# An antibody Fv against a ribbon-helix-helix protein

The target was a ribbon-helix-helix domain-containing protein from Alphaproteobacteria. The site was a largely helical surface of mixed hydrophobic and charged side chains, running into an acidic loop.

Target sequence: MSGPSASSTVLKRSLTIRGHRTSISLEEPFWRELQAIASGRGLPLARLVADLDAHRADGTNLSSLLRIFVLEAALERAGTDPDAATRGGDAPPPLAD

Starting Fv: VH: EVQLVQSGAEVKKPGASVKVSCKASGYTFTRYKIHWVRQAPGQGLEWIGYINLQLDYTTYRRKFQGRVTMTADTSTSTVYMELSSLRSEDTAVYYCARGRGGGPSASAMDYWGQGTLVTVSS VL: DVQVTQSPSSLSASVGDRVTITCRSSQSLSYWDGHTYLSWYLHKPGKAPQLLIYEGSNRASGVPDRFSGSGSGTDFTLTISSLQPEDFATYYCQQAEITLYTFGQGTKVEIK

Computed backbone of the complex, before any changes:
């Protein structure tokens, strides 16, 4: 019953964080974005993850933190002022014809 | 016409908690972050954290982890910041501020509340 | 954590003077993604802080033309081309890096 790997499949990877091996489970698109963010900031991926983990709230797992961070970064990159876009509302108007 | 209106001054004893409110109007409440920033007497501005209302997600500066909680009530367009285990060093004016939405300007705080003085004294 | 340091800590100036304030960060704030994560604020006692400059050089709405921001990487400057009486205040730079927001220690601009 094995099919091709889907991009939504959670993949487990290990990183060394401040001298400790840490296992992180993320879907590949989140891994790619996390790597792209680290590269864009001139940081090794393990350093970016360590910095995020150091500020992690109690009770939040690391994979969830990383997904939220990636999502927040993607929304910031979208590059639009919400008030400038509010004339069209929260949904685009229907297409004519 | 964007406004952020904060609750009034508070006087607290050490060890108590304080909950400051920040009511937003004039914009789409859930599409922006709300930051909290404080200024102790004779000191500069100090960032505490933010709540991202679009993602329902909070981030706090490490020194406040475990003592601060930020929540929101979308039905009243109000954000709350609760700071517990108060010490005299927590005496400050506390500000809420709107983070700009999307893009590079998302790092800036464009509209600010009037400030809430919290005094912690024996 | 990224640190930002302003210079000078205070200065005295007269109305009409050109004033410059610098902000230096411990890491580059001009990222390879093409964005700059630095803002400038004005703060007077008893009033809320006011955004002046975002993304290093963009003037916020309603901010007079005499205010300009410049710089990239680790070094940033706020310039007031002709100081006005209402400009005597404390100025803060603010960075946003990863999930952290940090203000500089402030620069107090006082009347000479």
């Amino acid at each position: 019953m094995s099919g091709p790997s889907a991009s939504s499949t959670v993949l487990k990877r290990s990183l060394t964080i401040r001298g400790h091996r840490t296992s992180i489970s993320l879907e590949e698109p989140f891994w790619r974005e996390l790597q792209a963010i680290a590269s864009g900031r001139g940081l090794p991926l393990a350093r970016l993850v360590a910095d995020l983990d150091a500020h992690r709230a109690d009770g939040t797992n690391l994979s969830s933190l990383l997904r939220i961070f990636v999502l927040e970064a993607a929304l910031e990159r979208a590059g639009t002022d919400p008030d400038a876009a509010t004339r069209g509302g929260d949904a685009p108007p229907p297409l004519a014809d | 016409e964007v406004q952020l209106v904060q609750s009034g001054a508070e006087v607290k004893k050490p060890g108590a908690s304080v909950k400051v409110s920040c009511k937003a109007s004039g914009y789409t409440f859930t599409r922006y972050k709300i930051h909290w920033v404080r200024q102790a007497p004779g000191q500069g501005l100090e960032w505490i954290g933010y709540i991202n209302l679009q993602l329902d997600y909070t981030t706090y500066r490490r020194k406040f982890q475990g003592r601060v909680t930020m929540t929101a009530d979308t039905s009243t367009s109000t954000v709350y910041m609760e700071l517990s285990s108060l010490r005299s060093e927590d005496t400050a004016v506390y500000y809420c501020a709107r983070g700009r939405g999307g893009g590079p300007s998302a790092s800036a705080m464009d509209y600010w509340g009037q400030g809430t003085l919290v005094t912690v004294s024996s | 954590d990224v640190q930002v340091t302003q210079s000078p800590s205070s200065l005295s100036a007269s109305v009409g003077d050109r004033v410059t304030i610098t902000c230096r960060s411990s890491q580059s704030l001009s990222y390879w993604d093409g964005h700059t994560y630095l803002s400038w604020y004005l703060h007077k006692p008893g009033k809320a802080p006011q955004l002046l400059i975002y993304e290093g050089s963009n003037r916020a709405s309603g901010v007079p033309d005499r205010f300009s921001g410049s710089g990239s990487g680790t070094d940033f400057t706020l310039t007031i081309s002709s100081l006005q009486p209402e400009d005597f205040a404390t100025y803060y730079c603010q960075q946003a890096e990863i999930t952290l927001y940090t203000f500089g220690q402030g620069t107090k601009v006082e009347i000479k």

All structures and binding outcomes here were predicted by computation, and none was measured at the bench. Numbering runs sequentially along each chain rather than by an antibody scheme. Binder residues are marked heavy-chain or light-chain, and all others belong to the target. Each mutant was compared with the parent, the best design up to that point.

## CDR-H2 and its neighboring loops

Heavy-chain L55N was predicted to be strongly deleterious. The leucine had rested against target L71, E72 and L75, whereas the mutant could not be placed reliably on the target. A polar amide was probably a poor substitute for hydrocarbon against this leucine-rich helical face.

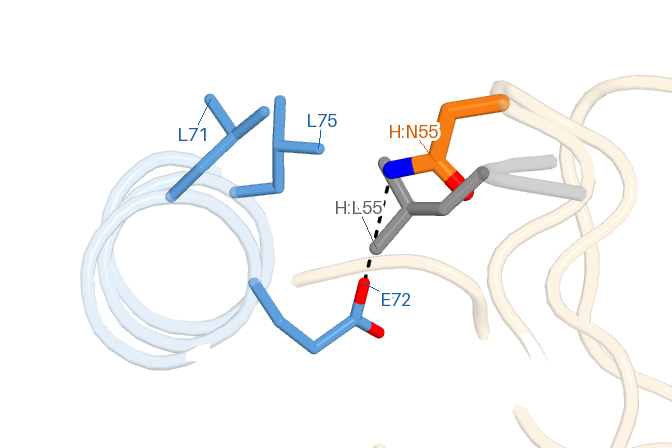
Heavy-chain L55N beside target L71, E72 and L75, with the old side chain gray, the new one orange and target residues blue. Throughout, dashed lines are the polar contacts of just the one model drawn; the text goes by what most predictions agree on, which may be fewer bonds.

Heavy-chain Y57W + G103S came out neutral in the calculation. The tryptophan lay against L65 and I68 just as the tyrosine had. The serine only grazed E76, losing the glycine's backbone hydrogen bond to it, while a shift in pose brought light-chain Y37 against R41. The parent was kept.

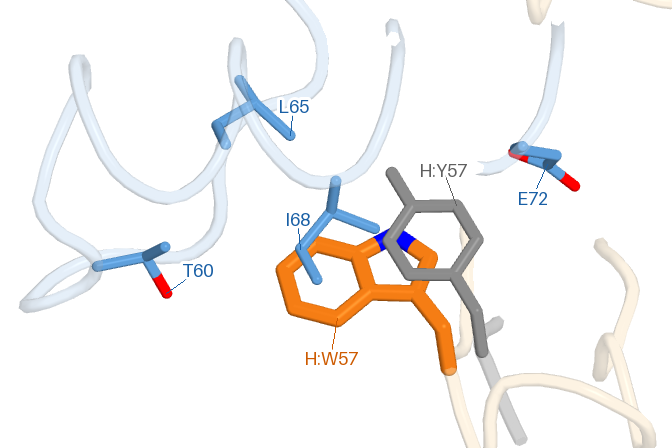
Heavy-chain Y57W near target T60, L65, I68 and E72.

With heavy-chain Y57H + light-chain W32N, the modelled interface improved, and this mutant became the parent. The histidine kept I68 but gave up L65. Where the tryptophan had simply leaned on G40, the asparagine also hydrogen-bonded to the S39 backbone and paired its own backbone with that of G40. Satisfying exposed backbone groups may have outweighed the loss of heavy-chain Y32's contacts with P82 and D83, although neither mutation was tested alone.

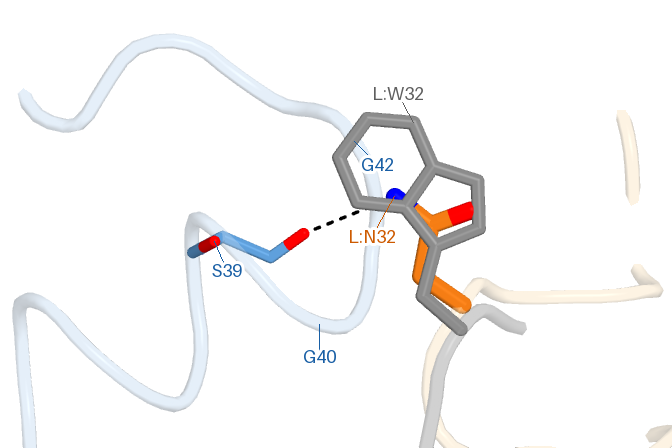
Light-chain W32N with target S39, G40 and G42.

Heavy-chain L55N + G103L was heavily disfavored by the calculation. No trustworthy pose emerged to show what became of the packing on L71, E72 and L75 or the glycine's backbone bond to E76. The asparagine had been damaging by itself, so this result said little about the new leucine.

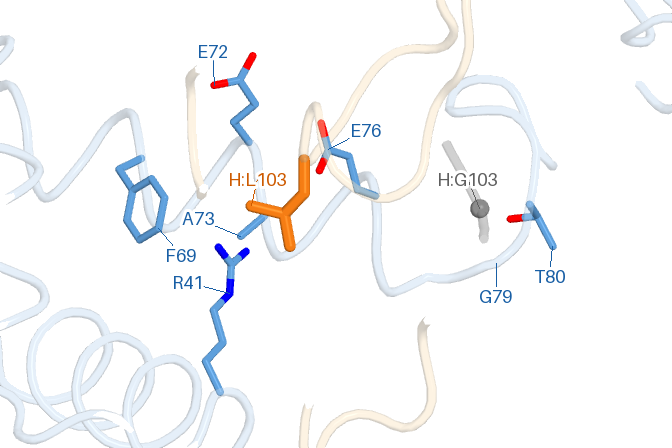
Heavy-chain G103L laid onto the parent's pose, among target residues including E72, A73, E76 and G79.

## CDR-L3 and CDR-L1

Light-chain E97Y was predicted to be beneficial and was carried forward. The glutamate had formed a salt bridge with R41 in the starting design, but in the parent it only brushed R41 and L43. The tyrosine packed against D51 and hydrogen-bonded to it. A neutral ring bearing a hydrogen-bond donor plausibly suited the neighborhood of that aspartate better than another carboxylate did.

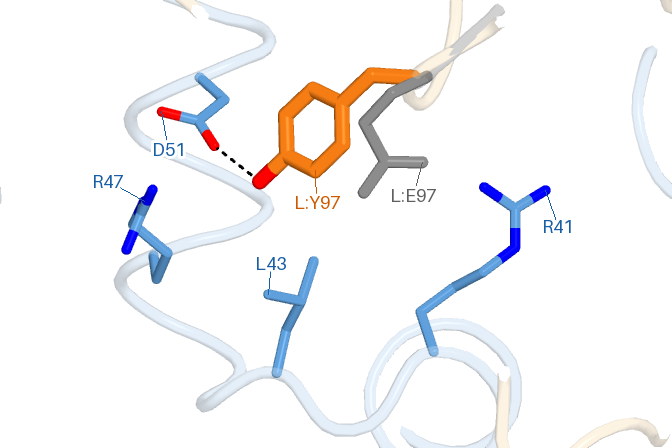
Light-chain E97Y with target R41, L43, R47 and D51.

The calculation favored light-chain Y37R + I98L, which became the parent. The tyrosine had scarcely reached R41, whereas the arginine formed a salt bridge with E76. The leucine retained the isoleucine's contacts with L48, D51 and L52 but let go of F69. Elsewhere, light-chain Y31 gained a hydrogen bond to R41, and heavy-chain K33 stopped packing against E72. The new charge pair was an appealing explanation, but its effect could not be separated from the leucine's.

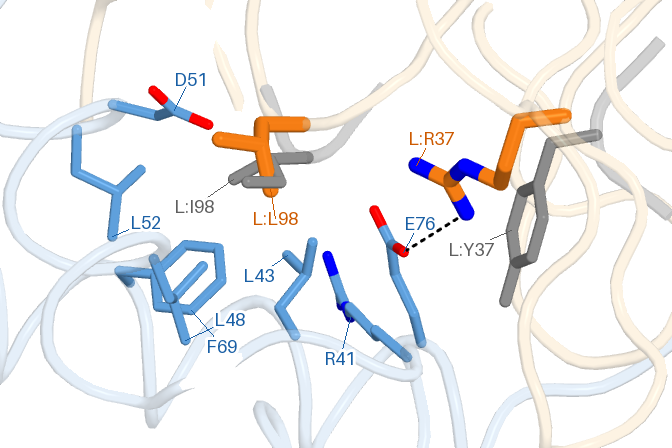
Light-chain Y37R + I98L among target R41, L48, D51, L52, F69 and E76.

## The rim and the helical face

Heavy-chain G101P + light-chain D33A left the modelled interface about as good as before and was not retained. The proline met P82, where the glycine had no stable partner, but the alanine lost the aspartate's backbone hydrogen bond and most of its contact with G40. As the pose moved, heavy-chain T28 hydrogen-bonded to D83, and heavy-chain R62 exchanged the backbone of A54 for that of R56. Gains and losses may have cancelled.

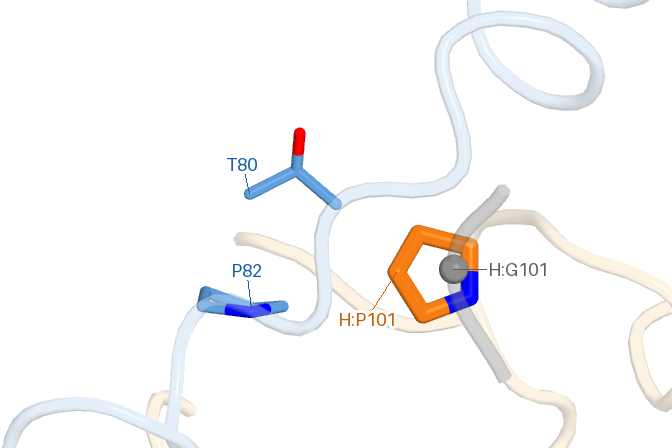
Heavy-chain G101P near target T80 and P82.

Heavy-chain S105F + light-chain L100H was predicted to be neutral, so the parent stood. The serine had skimmed D81 and P82, and the phenylalanine settled against D90. The histidine sat on H55 as the leucine had. Heavy-chain T28 and Y32 picked up contacts with D83 and D81, respectively, yet this fuller engagement of the acidic loop brought no net advantage.

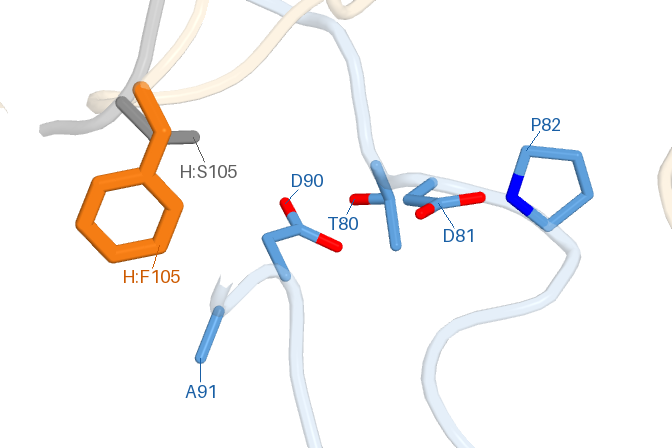
Heavy-chain S105F with target T80, D81, P82, D90 and A91.

The calculation was indifferent to heavy-chain L55I + light-chain N32S, and the pair was set aside. The isoleucine held L71 and E72 but not L75. The serine hydrogen-bonded to the G40 backbone while losing the asparagine's contacts with S39 and G42. The pose shifted, putting light-chain L98 on F69 and light-chain R37 near the like-charged R41. Both mutations preserved the character of their positions, one aliphatic and one small and polar, which probably explained the tolerance.

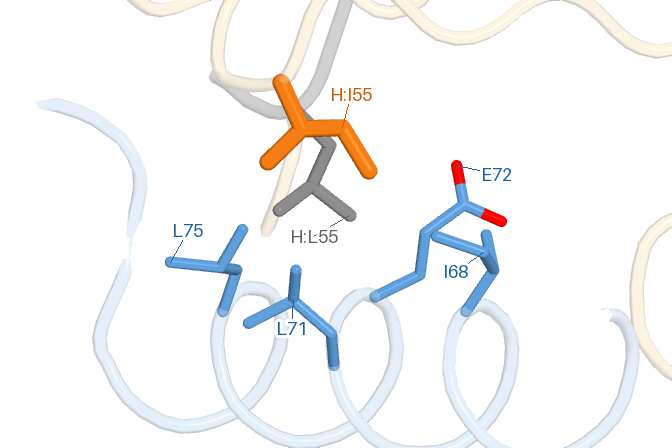
Heavy-chain L55I beside target I68, L71, E72 and L75.

Light-chain A60L had no appreciable predicted effect and was not kept. This CDR-L2 alanine had made only glancing contact with D83, and the leucine found no lasting partner. Hydrogen bonds appeared from heavy-chain T28 to D83 and from heavy-chain Y32 to D81, again without evident benefit.

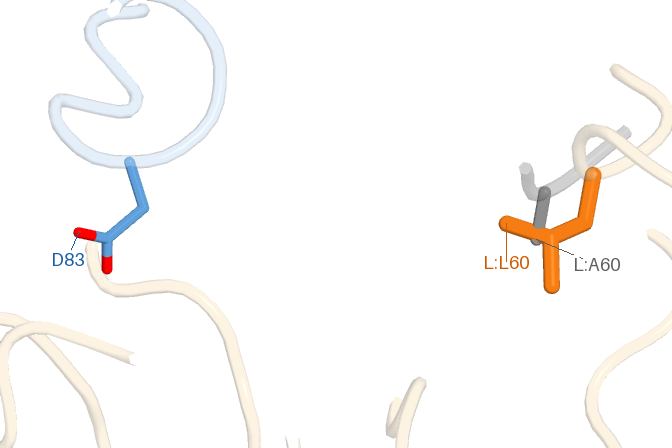
Light-chain A60L and target D83.

Heavy-chain T28N, in CDR-H1, was neither favored nor disfavored by the calculation, leaving the parent in place. The threonine had touched D90, while the asparagine made no persistent contact, and heavy-chain R62 lost its bond to the A54 backbone. These peripheral contacts appeared dispensable.

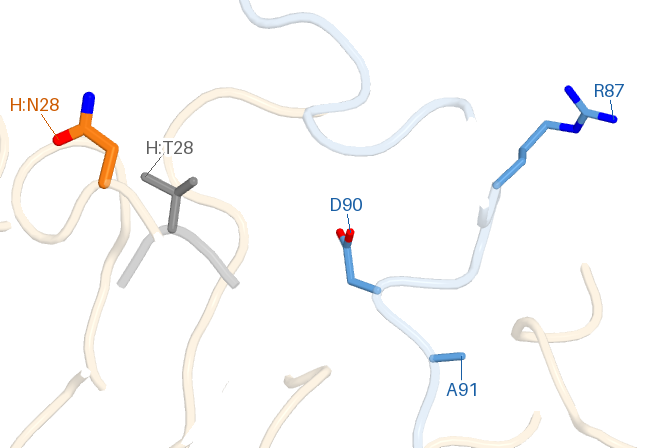
Heavy-chain T28N with target R87, D90 and A91.

With heavy-chain L55W + light-chain R37F, the modelled interface deteriorated sharply. The tryptophan still covered L71, E72 and L75, but the phenylalanine lay against R41, and the arginine's salt bridge to E76 was gone. In the altered pose, heavy-chain Q54 left L75 and light-chain Y31 lost its hydrogen bond to R41. New contacts, including a salt bridge from heavy-chain R62 to D58, did not compensate. The missing charge, the indole's bulk or both could have been responsible.

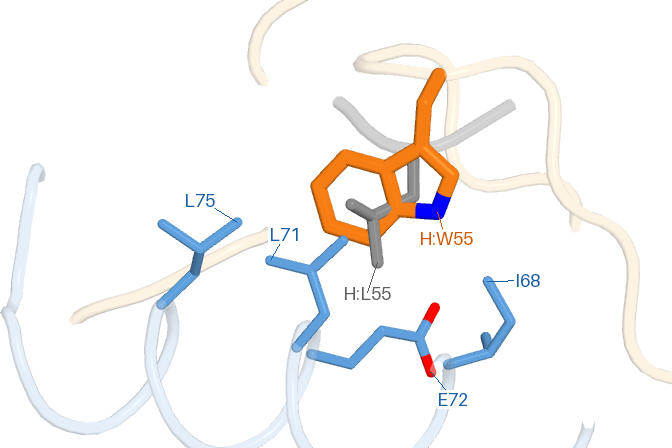
Heavy-chain L55W beside target I68, L71, E72 and L75.

Light-chain S61D was computed to be neutral and was dropped. The serine had been at the limit of contact with D83, and the aspartate engaged nothing consistently, although the pose moved. As with the neighboring position, this part of CDR-L2 seemed to contribute little.

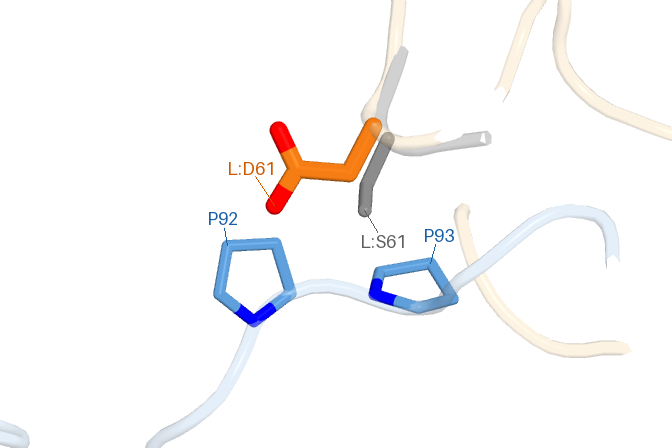
Light-chain S61D with target P92 and P93, the parent laid onto the mutant's pose.

## Around target F69 and E72

Heavy-chain G26Q + light-chain T99W was predicted to be deleterious. Neither the glycine nor the glutamine held on to the target. The threonine had rested on F69, and the tryptophan additionally reached L52 and L65 and hydrogen-bonded to E72. However, the pose shifted, light-chain D1 lost its hydrogen bond to H55, and light-chain R37 approached the positive R41. Accommodating the large ring may have cost more than its contacts returned, though it was not tested separately.

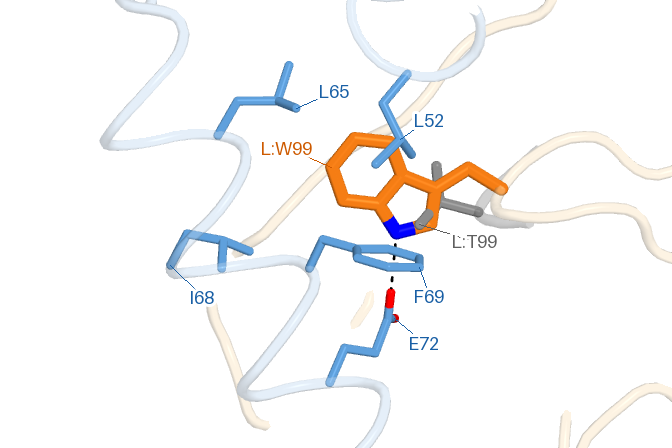
Light-chain T99W among target L52, L65, I68, F69 and E72.

The modelled interface deteriorated with heavy-chain N52S. The asparagine had hydrogen-bonded to E72, which the shorter serine hardly reached. The pose changed, bringing heavy-chain Y32 to D81 and heavy-chain S105 to P92, but the bond to the helical glutamate apparently mattered more than these loop contacts.

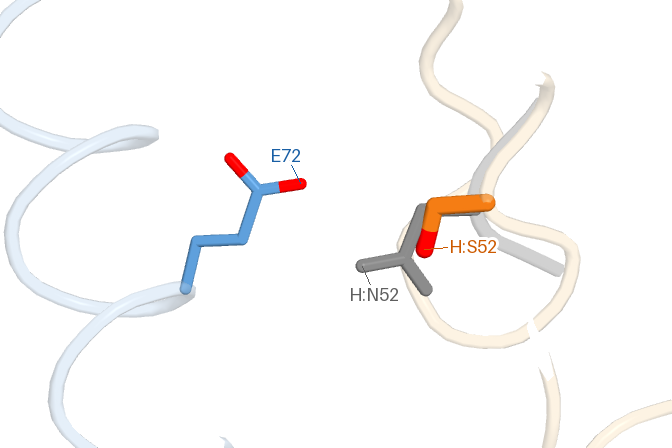
Heavy-chain N52S and target E72.

Light-chain R37K + L98T was disfavored by the calculation. Despite keeping the charge, the lysine did not sustain the salt bridge with E76. The threonine retained L52 but lost the leucine's contacts with L48 and D51, and in the shifted pose light-chain Y31 no longer hydrogen-bonded to R41. Either arginine's longer reach or leucine's larger hydrophobic surface may have been missed, or both.

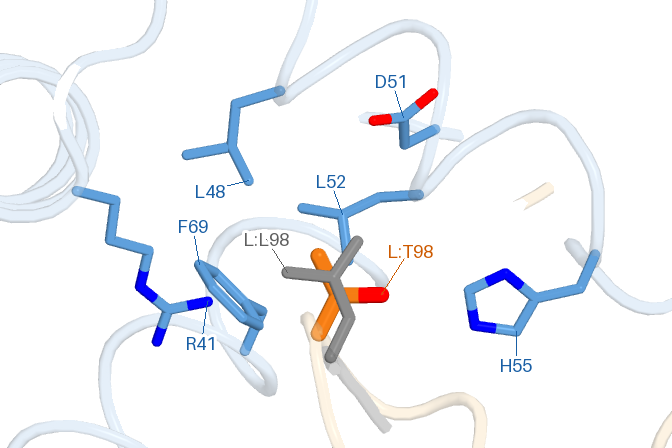
Light-chain L98T among target R41, L48, D51, L52, H55 and F69.

## The interface as a whole

The best design carried heavy-chain Y57H and light-chain W32N + Y37R + E97Y + I98L. The calculation favored it by a wide margin over the start, although confidence in its modelled interface was only moderate.

Final Fv: VH: EVQLVQSGAEVKKPGASVKVSCKASGYTFTRYKIHWVRQAPGQGLEWIGYINLQLDHTTYRRKFQGRVTMTADTSTSTVYMELSSLRSEDTAVYYCARGRGGGPSASAMDYWGQGTLVTVSS VL: DVQVTQSPSSLSASVGDRVTITCRSSQSLSYNDGHTRLSWYLHKPGKAPQLLIYEGSNRASGVPDRFSGSGSGTDFTLTISSLQPEDFATYYCQQAYLTLYTFGQGTKVEIK

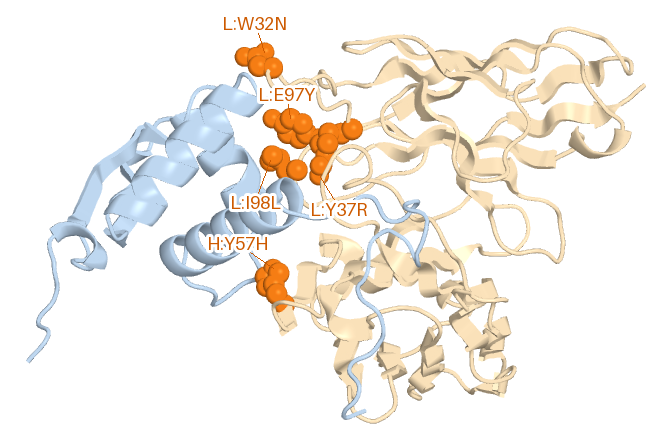
The whole final complex, with the target pale blue, the binder pale orange and side chains that differ from the start as orange spheres.

On the target helix bearing L71, E72 and L75, the predictions favored an aliphatic residue at heavy-chain 55, with isoleucine tolerated in place of leucine, and asparagine at heavy-chain 52 to join heavy-chain Y50 in hydrogen-bonding to E72. They also favored tyrosine at light-chain 97 against D51. On the less direct evidence of paired mutations, they preferred arginine at light-chain 37 facing E76, leucine at light-chain 98 against L48 and L52, a small polar residue at light-chain 32 along the G40 backbone, and histidine at heavy-chain 57 on I68.

The predictions argued against asparagine at heavy-chain 55 and serine at heavy-chain 52. Paired mutants also cautioned against tryptophan at heavy-chain 55 or light-chain 99, replacing the light-chain 37 arginine, and shrinking light-chain 98. Mutations in CDR-L2 and extra contacts with the acidic loop offered no predicted gain.